Mutating a minibinder against a MobA-like NTP transferase

A phenylalanine on a target loop, met by side chains from all three binder helices, is the landmark of this site. The target is a MobA-like NTP transferase domain-containing protein from Pseudoalteromonas, and the binder is a 94-residue minibinder. Every structure and binding outcome here comes from computational prediction, not from measurement.

Target sequence: MLLGIILAGGQSRRMGFDKALLPWQGGTLLTHAQQLLIDVGCDRVLVSRNEPDYIEDHFHGQGPLAGIHACLSHTVCDEAIVIPVDMPLLSQACLNTLISQGRLLKNSCYYSDSVMPSYLAHYHDLVAISRHRLEHEQRSITGFMRAMSATVIDPPQHIDKHFFINTNTSEQWAHAQQLKNL

Starting binder: GRRRKPREELSWYEYEDGEYTEEDYEREVRDEVELHAGVLREMLQELLKNPKTPPAIKEKIDFALRYLDNGGDEDGAEEFQKAFAEVVAWYNSQ

Predicted starting complex, target first:
């Protein structure tokens, strides 16, 4: 059972804005991320987001690992693939290559460009490790992956660095829109 | 091997433990506001011009545009979010 996890939580709601709801290709960043995980063959897709009908953190205010922990606690899985809503250029090829590498290596893994996307495998007790780290205020996904001795994958040529562009600024957004049209 | 993205290009979830500062948080808030305001303004202006947009939705658009034009202060943020969510829900149902 392959679980898909989408990190859709933001740091601030002060202006009533939500990046996950920004328009992208006839939908939103969130619906795009959901469809991507469906297309790579996730059996279930969970959305980490502190809103009704989504997976809320158990460890409030404890960073991005809290969202992963809540999703892993909610649904039993053999493996998981984690993506953020603000990388809309991620492709099926990017995720499939990462999943295939993690299965071959029998280990959690991520590309050298960024800790996201992350492939997680239950060769360690993911829930227990994430809970322990959160209880000690160790909130980063990178620290979590290091605690599991996850493999850092040197991306093959077809995994372009542009897949990992975040859409945090107006400049990044414009850049992502330009690259999508190529 | 290919190197990690530069620090200035990272999102919140990519920072190491202890790396993320209050200055990073404040910058991310400003960047998010600036991004949303620009994208939302363009989308709302297009929908306001569309004759198929229902009058009730146009009222929500007008409210949202006034909020954005006034700098998007904290006092109106909850009402803006409600108005915008109604517009998005209608748009996605088309």
């Amino acid at each position: 059972m392959l679980l898909g996890i989408i990190l859709a939580g933001g740091q601030s709601r002060r202006m009533g804005f939500d990046k996950a709801l920004l328009p992208w290709q006839g939908g939103t960043l969130l619906t795009h991320a959901q469809q991507l995980l469906i297309d790579v063959g996730c059996d279930r897709v969970l959305v980490s987001r502190n809103e009704p009908d989504y997976i809320e953190d158990h460890f409030h205010g404890q960073g991005p690992l809290a969202g992963i922990h809540a999703c892993l606690s909610h649904t039993v899985c053999d493996e998981a693939i984690v993506i953020p809503v603000d990388m809309p250029l991620l492709s099926q090829a990017c995720l499939n290559t990462l999943i295939s590498q993690g299965r071959l290596l029998k280990n959690s893994c991520y590309y050298s460009d960024s800790v996201m996307p992350s492939y997680l495998a239950h060769y360690h007790d993911l829930v227990a490790i994430s809970r322990h780290r959160l209880e000690h205020e160790q909130r980063s996904i990178t620290g979590f992956m290091r605690a599991m001795s996850a493999t850092v994958i040197d991306p093959p040529q077809h995994i372009d660095k542009h897949f990992f562009i975040n859409t945090n600024t107006s400049e990044q957004w414009a850049h992502a829109q330009q690259l999508k049209n190529l | 091997g290919r190197r990690r993205k530069p620090r200035e290009e990272l999102s919140w979830y990519e920072y190491e433990d202890g790396e993320y500062t209050e200055e990073d948080y404040e910058r991310e808030v400003r960047d998010e506001v600036e991004l949303h305001a620009g994208v939302l303004r363009e989308m709302l202006q297009e929908l306001l011009k569309n004759p198929k947009t229902p009058p009730a939705i146009k009222e929500k658009i007008d409210f949202a545009l006034r909020y954005l034009d006034n700098g998007g202060d904290e006092d109106g943020a909850e009402e803006f979010q409600k108005a915008f969510a109604e517009v998005v829900a209608w748009y996605n149902s088309q």

Each step makes one mutation in the parent sequence, meaning the best binder so far.

What happens with asparagine in place of Arg2, a binder loop residue that forms a salt bridge with target Asp113 and lies against Pro155 and Lys161? Predicted binding is about the same, and the parent sequence stays. Asn2 makes no lasting contact, but binder Arg3 takes over Asp113 and Pro155, which probably compensates.

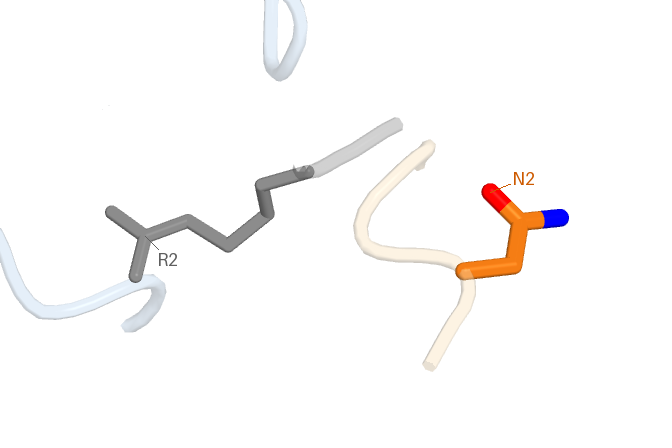
Asparagine (orange) in place of Arg2 (gray), with the old binder overlaid on the new pose; target residues, blue in other close-ups, are too distant to appear. In every panel, a dashed line is a polar contact in that particular model; only those that persist from model to model count as bonds in the text.

Binder Asp17, in the same loop, pairs with target Arg133 and hydrogen bonds to Ser140 and the backbone of Arg139 and Ser140. How does leucine in place of Asp17 fare? The modelled interaction gets weaker. Leucine only grazes target residues 137 to 140, and its nonpolar side chain presumably cannot make up for the lost polar bonds.

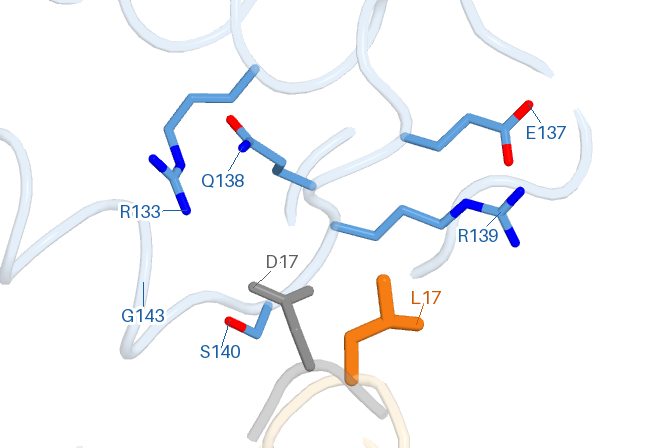
Leucine in place of Asp17, with target Arg133, Gln138, Arg139 and Ser140.

What about tyrosine in place of Asp17, at that same polar patch? This variant is predicted to bind far worse, and it cannot be placed reliably on the target. A bulky, uncharged ring may fit poorly where a small carboxylate sat.

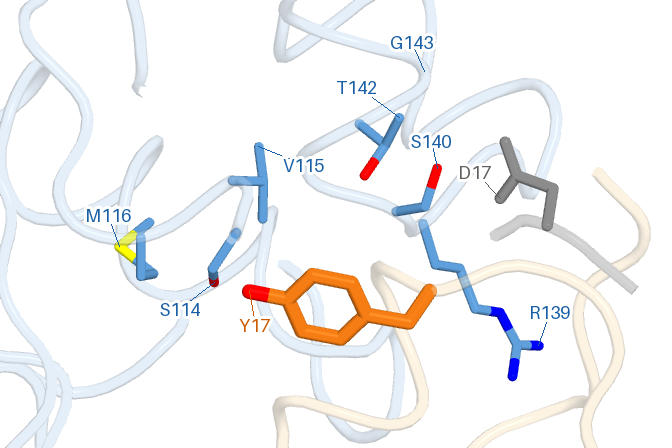
Tyrosine in place of Asp17, overlaid on the earlier pose near target Arg139, Ser140 and Thr142.

In the binder's third helix, Phe80 rests against the landmark, target Phe17. What does tyrosine in place of Phe80 do? Predicted affinity is much higher, and this becomes the parent sequence. Tyr80 touches target Gly16 as well as Phe17, while binder Tyr67 reaches Phe17 and binder Phe84 meets target Leu21; some first-helix contacts are lost. The hydroxyl may help the helices settle differently around the target loop while the ring preserves aromatic packing.

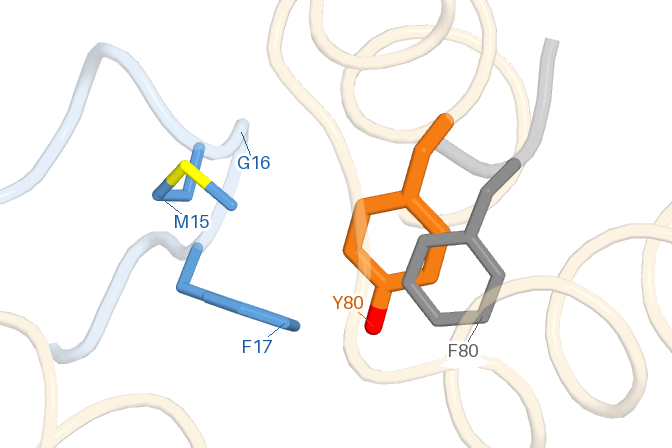
Tyrosine in place of Phe80, with target Met15, Gly16 and Phe17.

On this new background, how does tyrosine in place of Asp17, the partner of target Arg133 and Ser140, perform? Predicted binding is again far weaker, with no trustworthy bound arrangement. The repeat suggests that the difficulty belongs to the mutation itself, and Asp17 stays.

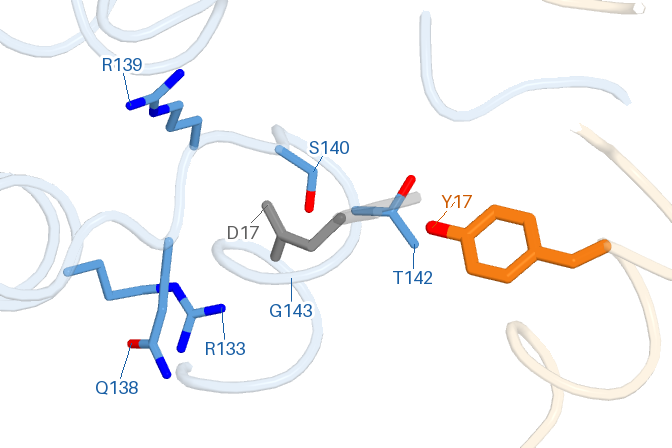
Tyrosine in place of Asp17, overlaid on the earlier pose near target Arg133, Gln138 and Ser140.

Val33, in the binder's first helix, now leans on target Phe17. What follows from glutamate in place of Val33? Predicted affinity is lower. Glu33 still touches Phe17 and adds a salt bridge to target Arg14, but that pairing may not repay the cost of putting a charge beside a nonpolar ring.

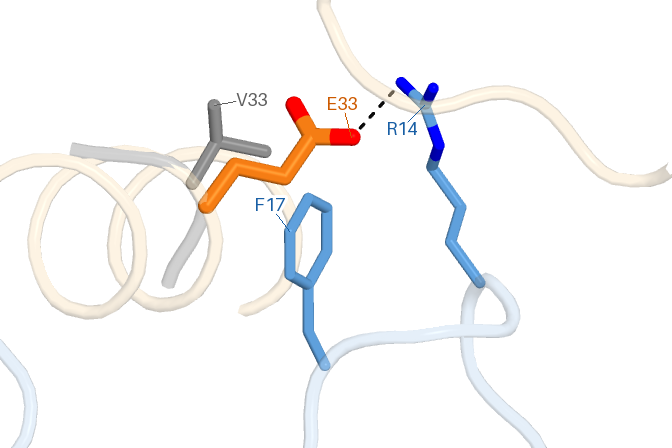
Glutamate in place of Val33, with target Arg14 and Phe17.

How does the binder respond to lysine in place of Ala77, a third-helix residue touching target Met15? It is predicted to bind worse. Lysine contacts both Met15 and Gly16 of the target, so lost contact is not the explanation; a long, charged side chain may be awkward in this spot.

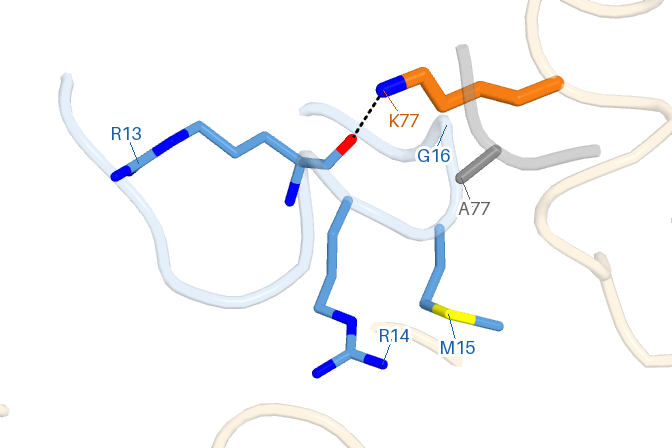
Lysine in place of Ala77, with target Arg13, Arg14, Met15 and Gly16.

Binder His36, in the first helix, sits against target Phe17 and Leu22 and hydrogen bonds to the backbone of Asp18. What comes of glutamine in place of His36? The modelled interaction is essentially unchanged, and histidine is retained. Glutamine preserves those contacts and adds hydrogen bonds to target Ser12 and the Lys19 backbone, while packing elsewhere shifts. Its similar reach and polarity probably let it do the same job.

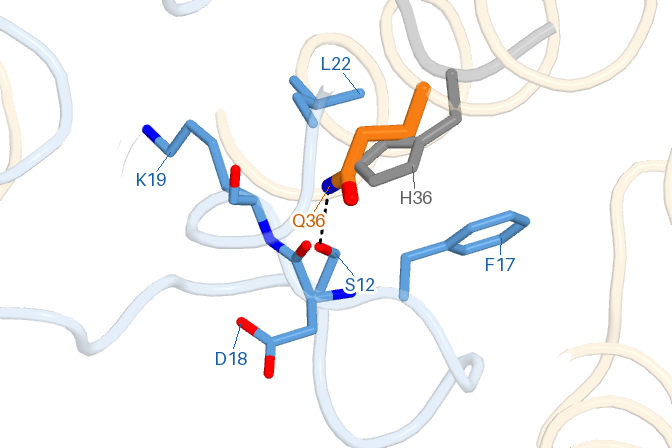
Glutamine in place of His36, with target Ser12, Phe17, Asp18, Lys19 and Leu22.

What is the effect of aspartate in place of Glu14, a binder loop residue hydrogen bonded to target Ser114 and Asn166? Predicted binding is weaker. Aspartate keeps Ser114 and finds the backbone of target Val115 but loses Asn166, apparently because it is one carbon too short.

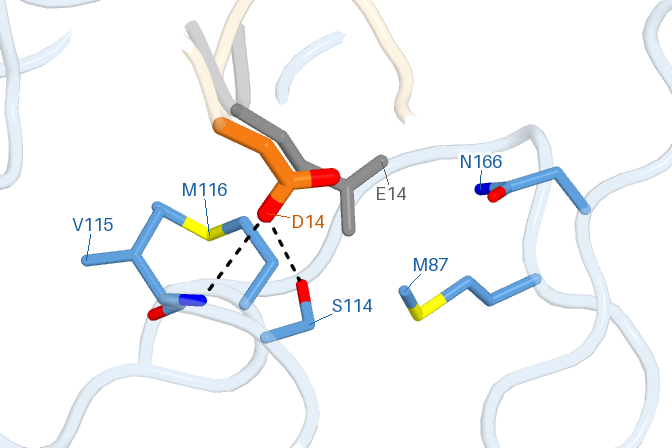
Aspartate in place of Glu14, with target Ser114, Val115 and Asn166.

And alanine in place of His36, the binder's link to target Phe17, Asp18 and Leu22? The modelled interaction gets weaker. Only the Phe17 contact survives. Taken with the glutamine step, this suggests that the position needs both reach and hydrogen bonding, though not necessarily a ring.

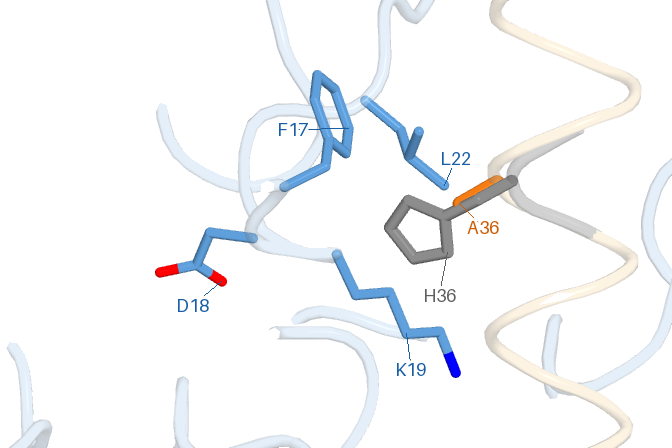
Alanine in place of His36, with target Phe17, Asp18, Lys19 and Leu22.

Binder Glu9, in the long opening loop, just brushes target Asn166, Asn168 and Gln172. How does arginine in place of Glu9 turn out? Predicted affinity is lower. Arginine is equally peripheral, so local contacts do not explain this. Binder Arg2 cedes target Asp113 to binder Arg3, but a similar exchange was harmless earlier.

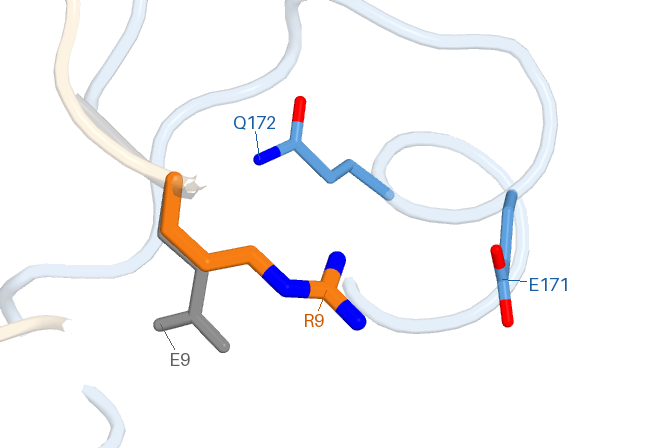
Arginine in place of Glu9, with target Glu171 and Gln172.

What about arginine in place of Glu28, a residue in the binder's first helix that skims target Gln11? Predicted binding holds about level, and the mutation is not kept. Arg28 lies against target Gln11 and Asn168, but these added contacts seem to be worth little.

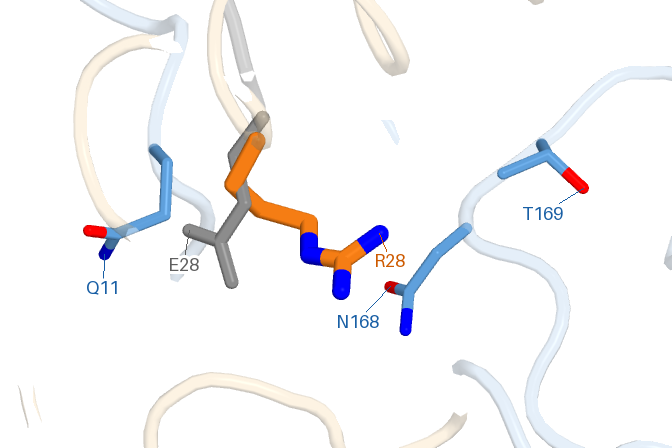
Arginine in place of Glu28, with target Gln11, Asn168 and Thr169.

Binder Gly76, in the loop before the third helix, has no consistent contact with the target. What happens with tyrosine in place of Gly76? The design is predicted to bind better and becomes the parent sequence. Tyr76 has no consistent target contact either, so the cause is unclear. Replacing a flexible glycine might steady the binder's own fold.

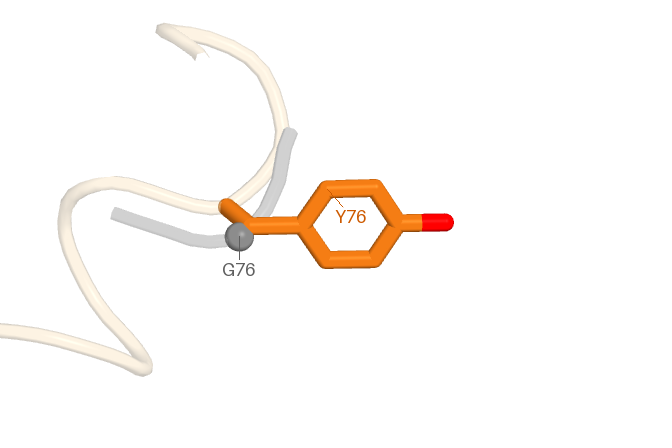
Tyrosine in place of Gly76, with no target residue near enough to draw.

In that same binder loop, Gly72 lightly touches target Met15. How does histidine in place of Gly72 fare? Predicted binding is weaker. Histidine reaches target Phe17, while binder Glu32 leaves that ring for target Gln11 and binder Glu34 loses a backbone hydrogen bond to target Ser170. The added bulk may nudge the binder into a less favorable position.

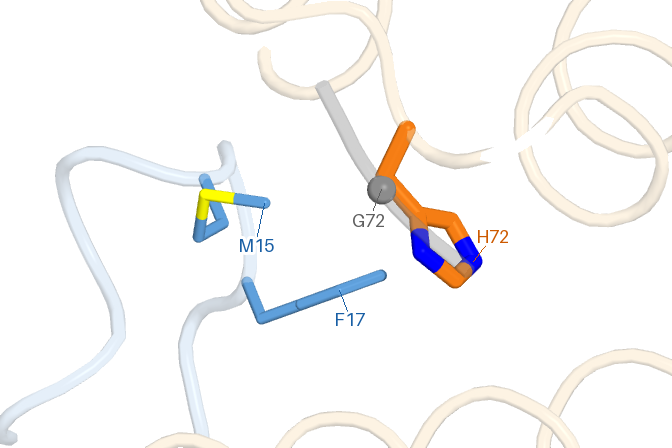
Histidine in place of Gly72, with target Met15 and Phe17.

Tyr67, in the binder's second helix, contacts target Phe17 and hydrogen bonds to the backbone of Met15. What does phenylalanine in place of Tyr67 do? The modelled interaction gets weaker. The ring touches target Gly16 and Phe17, but the hydrogen bond is gone and binder Tyr80 slips off Phe17. The hydroxyl probably helps position this aromatic cluster.

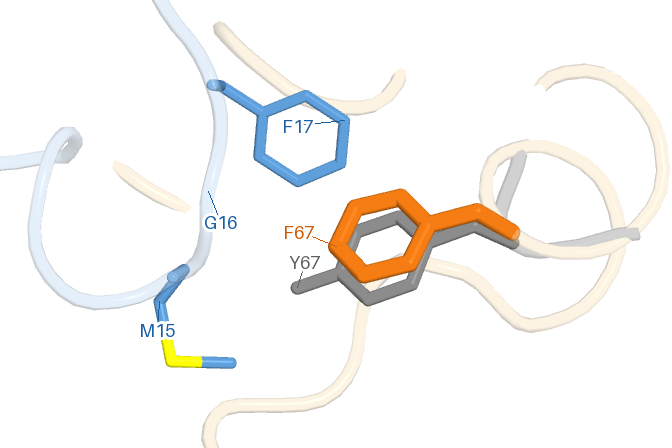
Phenylalanine in place of Tyr67, with target Met15, Gly16 and Phe17.

What results from glutamine in place of Arg2, which still engages target Asp113, Pro155 and Lys161? Predicted affinity hardly moves, and arginine stays. Like asparagine, glutamine lets go of the target while binder Arg3 picks up Asp113 and Pro155, again the likely compensation.

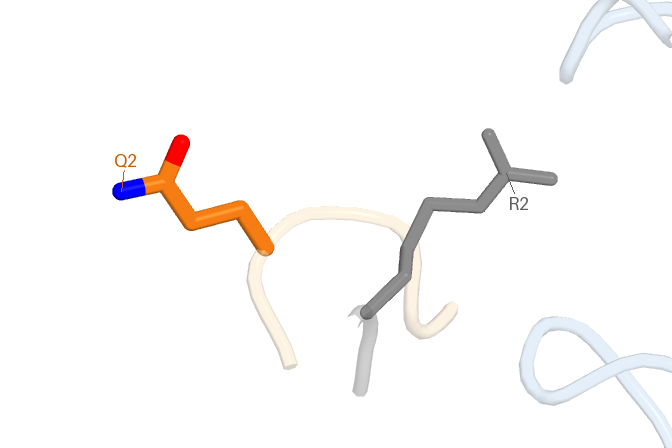
Glutamine in place of Arg2, with the old binder overlaid on the new pose and no target residue near enough to draw.

The best design overall carries tyrosine in place of Phe80 and tyrosine in place of Gly76. It is predicted to bind far better than the starting binder, and its interface is modelled with confidence.

Final binder: GRRRKPREELSWYEYEDGEYTEEDYEREVRDEVELHAGVLREMLQELLKNPKTPPAIKEKIDFALRYLDNGGDEDYAEEYQKAFAEVVAWYNSQ

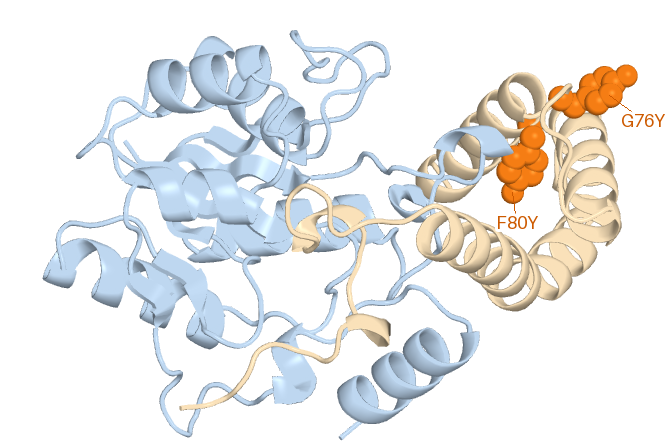
The final complex, with the target pale blue, the binder pale orange, and binder Tyr76 and Tyr80 as orange spheres.

The predictions favor a binder that surrounds target Phe17 with aromatic and nonpolar side chains: tyrosine rather than phenylalanine at binder positions 67 and 80, and valine rather than glutamate at 33. Position 36 suits a polar residue with some reach, either histidine or glutamine. Small residues are preferred at 72 and 77, whereas tyrosine is favored at 76, away from direct contact.

In the binder's long loop, the predictions favor glutamate at 14, spanning target Ser114 and Asn166, and aspartate at 17, facing target Arg133 and Ser140. Binder Trp12 and Tyr13 near target Pro64, and binder Leu35 and Val39 against target Leu22 and Trp173, also carry the modelled interface, though no step tests them. Binder position 2 tolerates an amide with Arg3 next door, and 28 tolerates a charge reversal. The changes to avoid are leucine or especially tyrosine at 17, a shorter acid at 14, alanine at 36, arginine at 9, and added charge or bulk at 33, 72 and 77, even when it brings a new contact.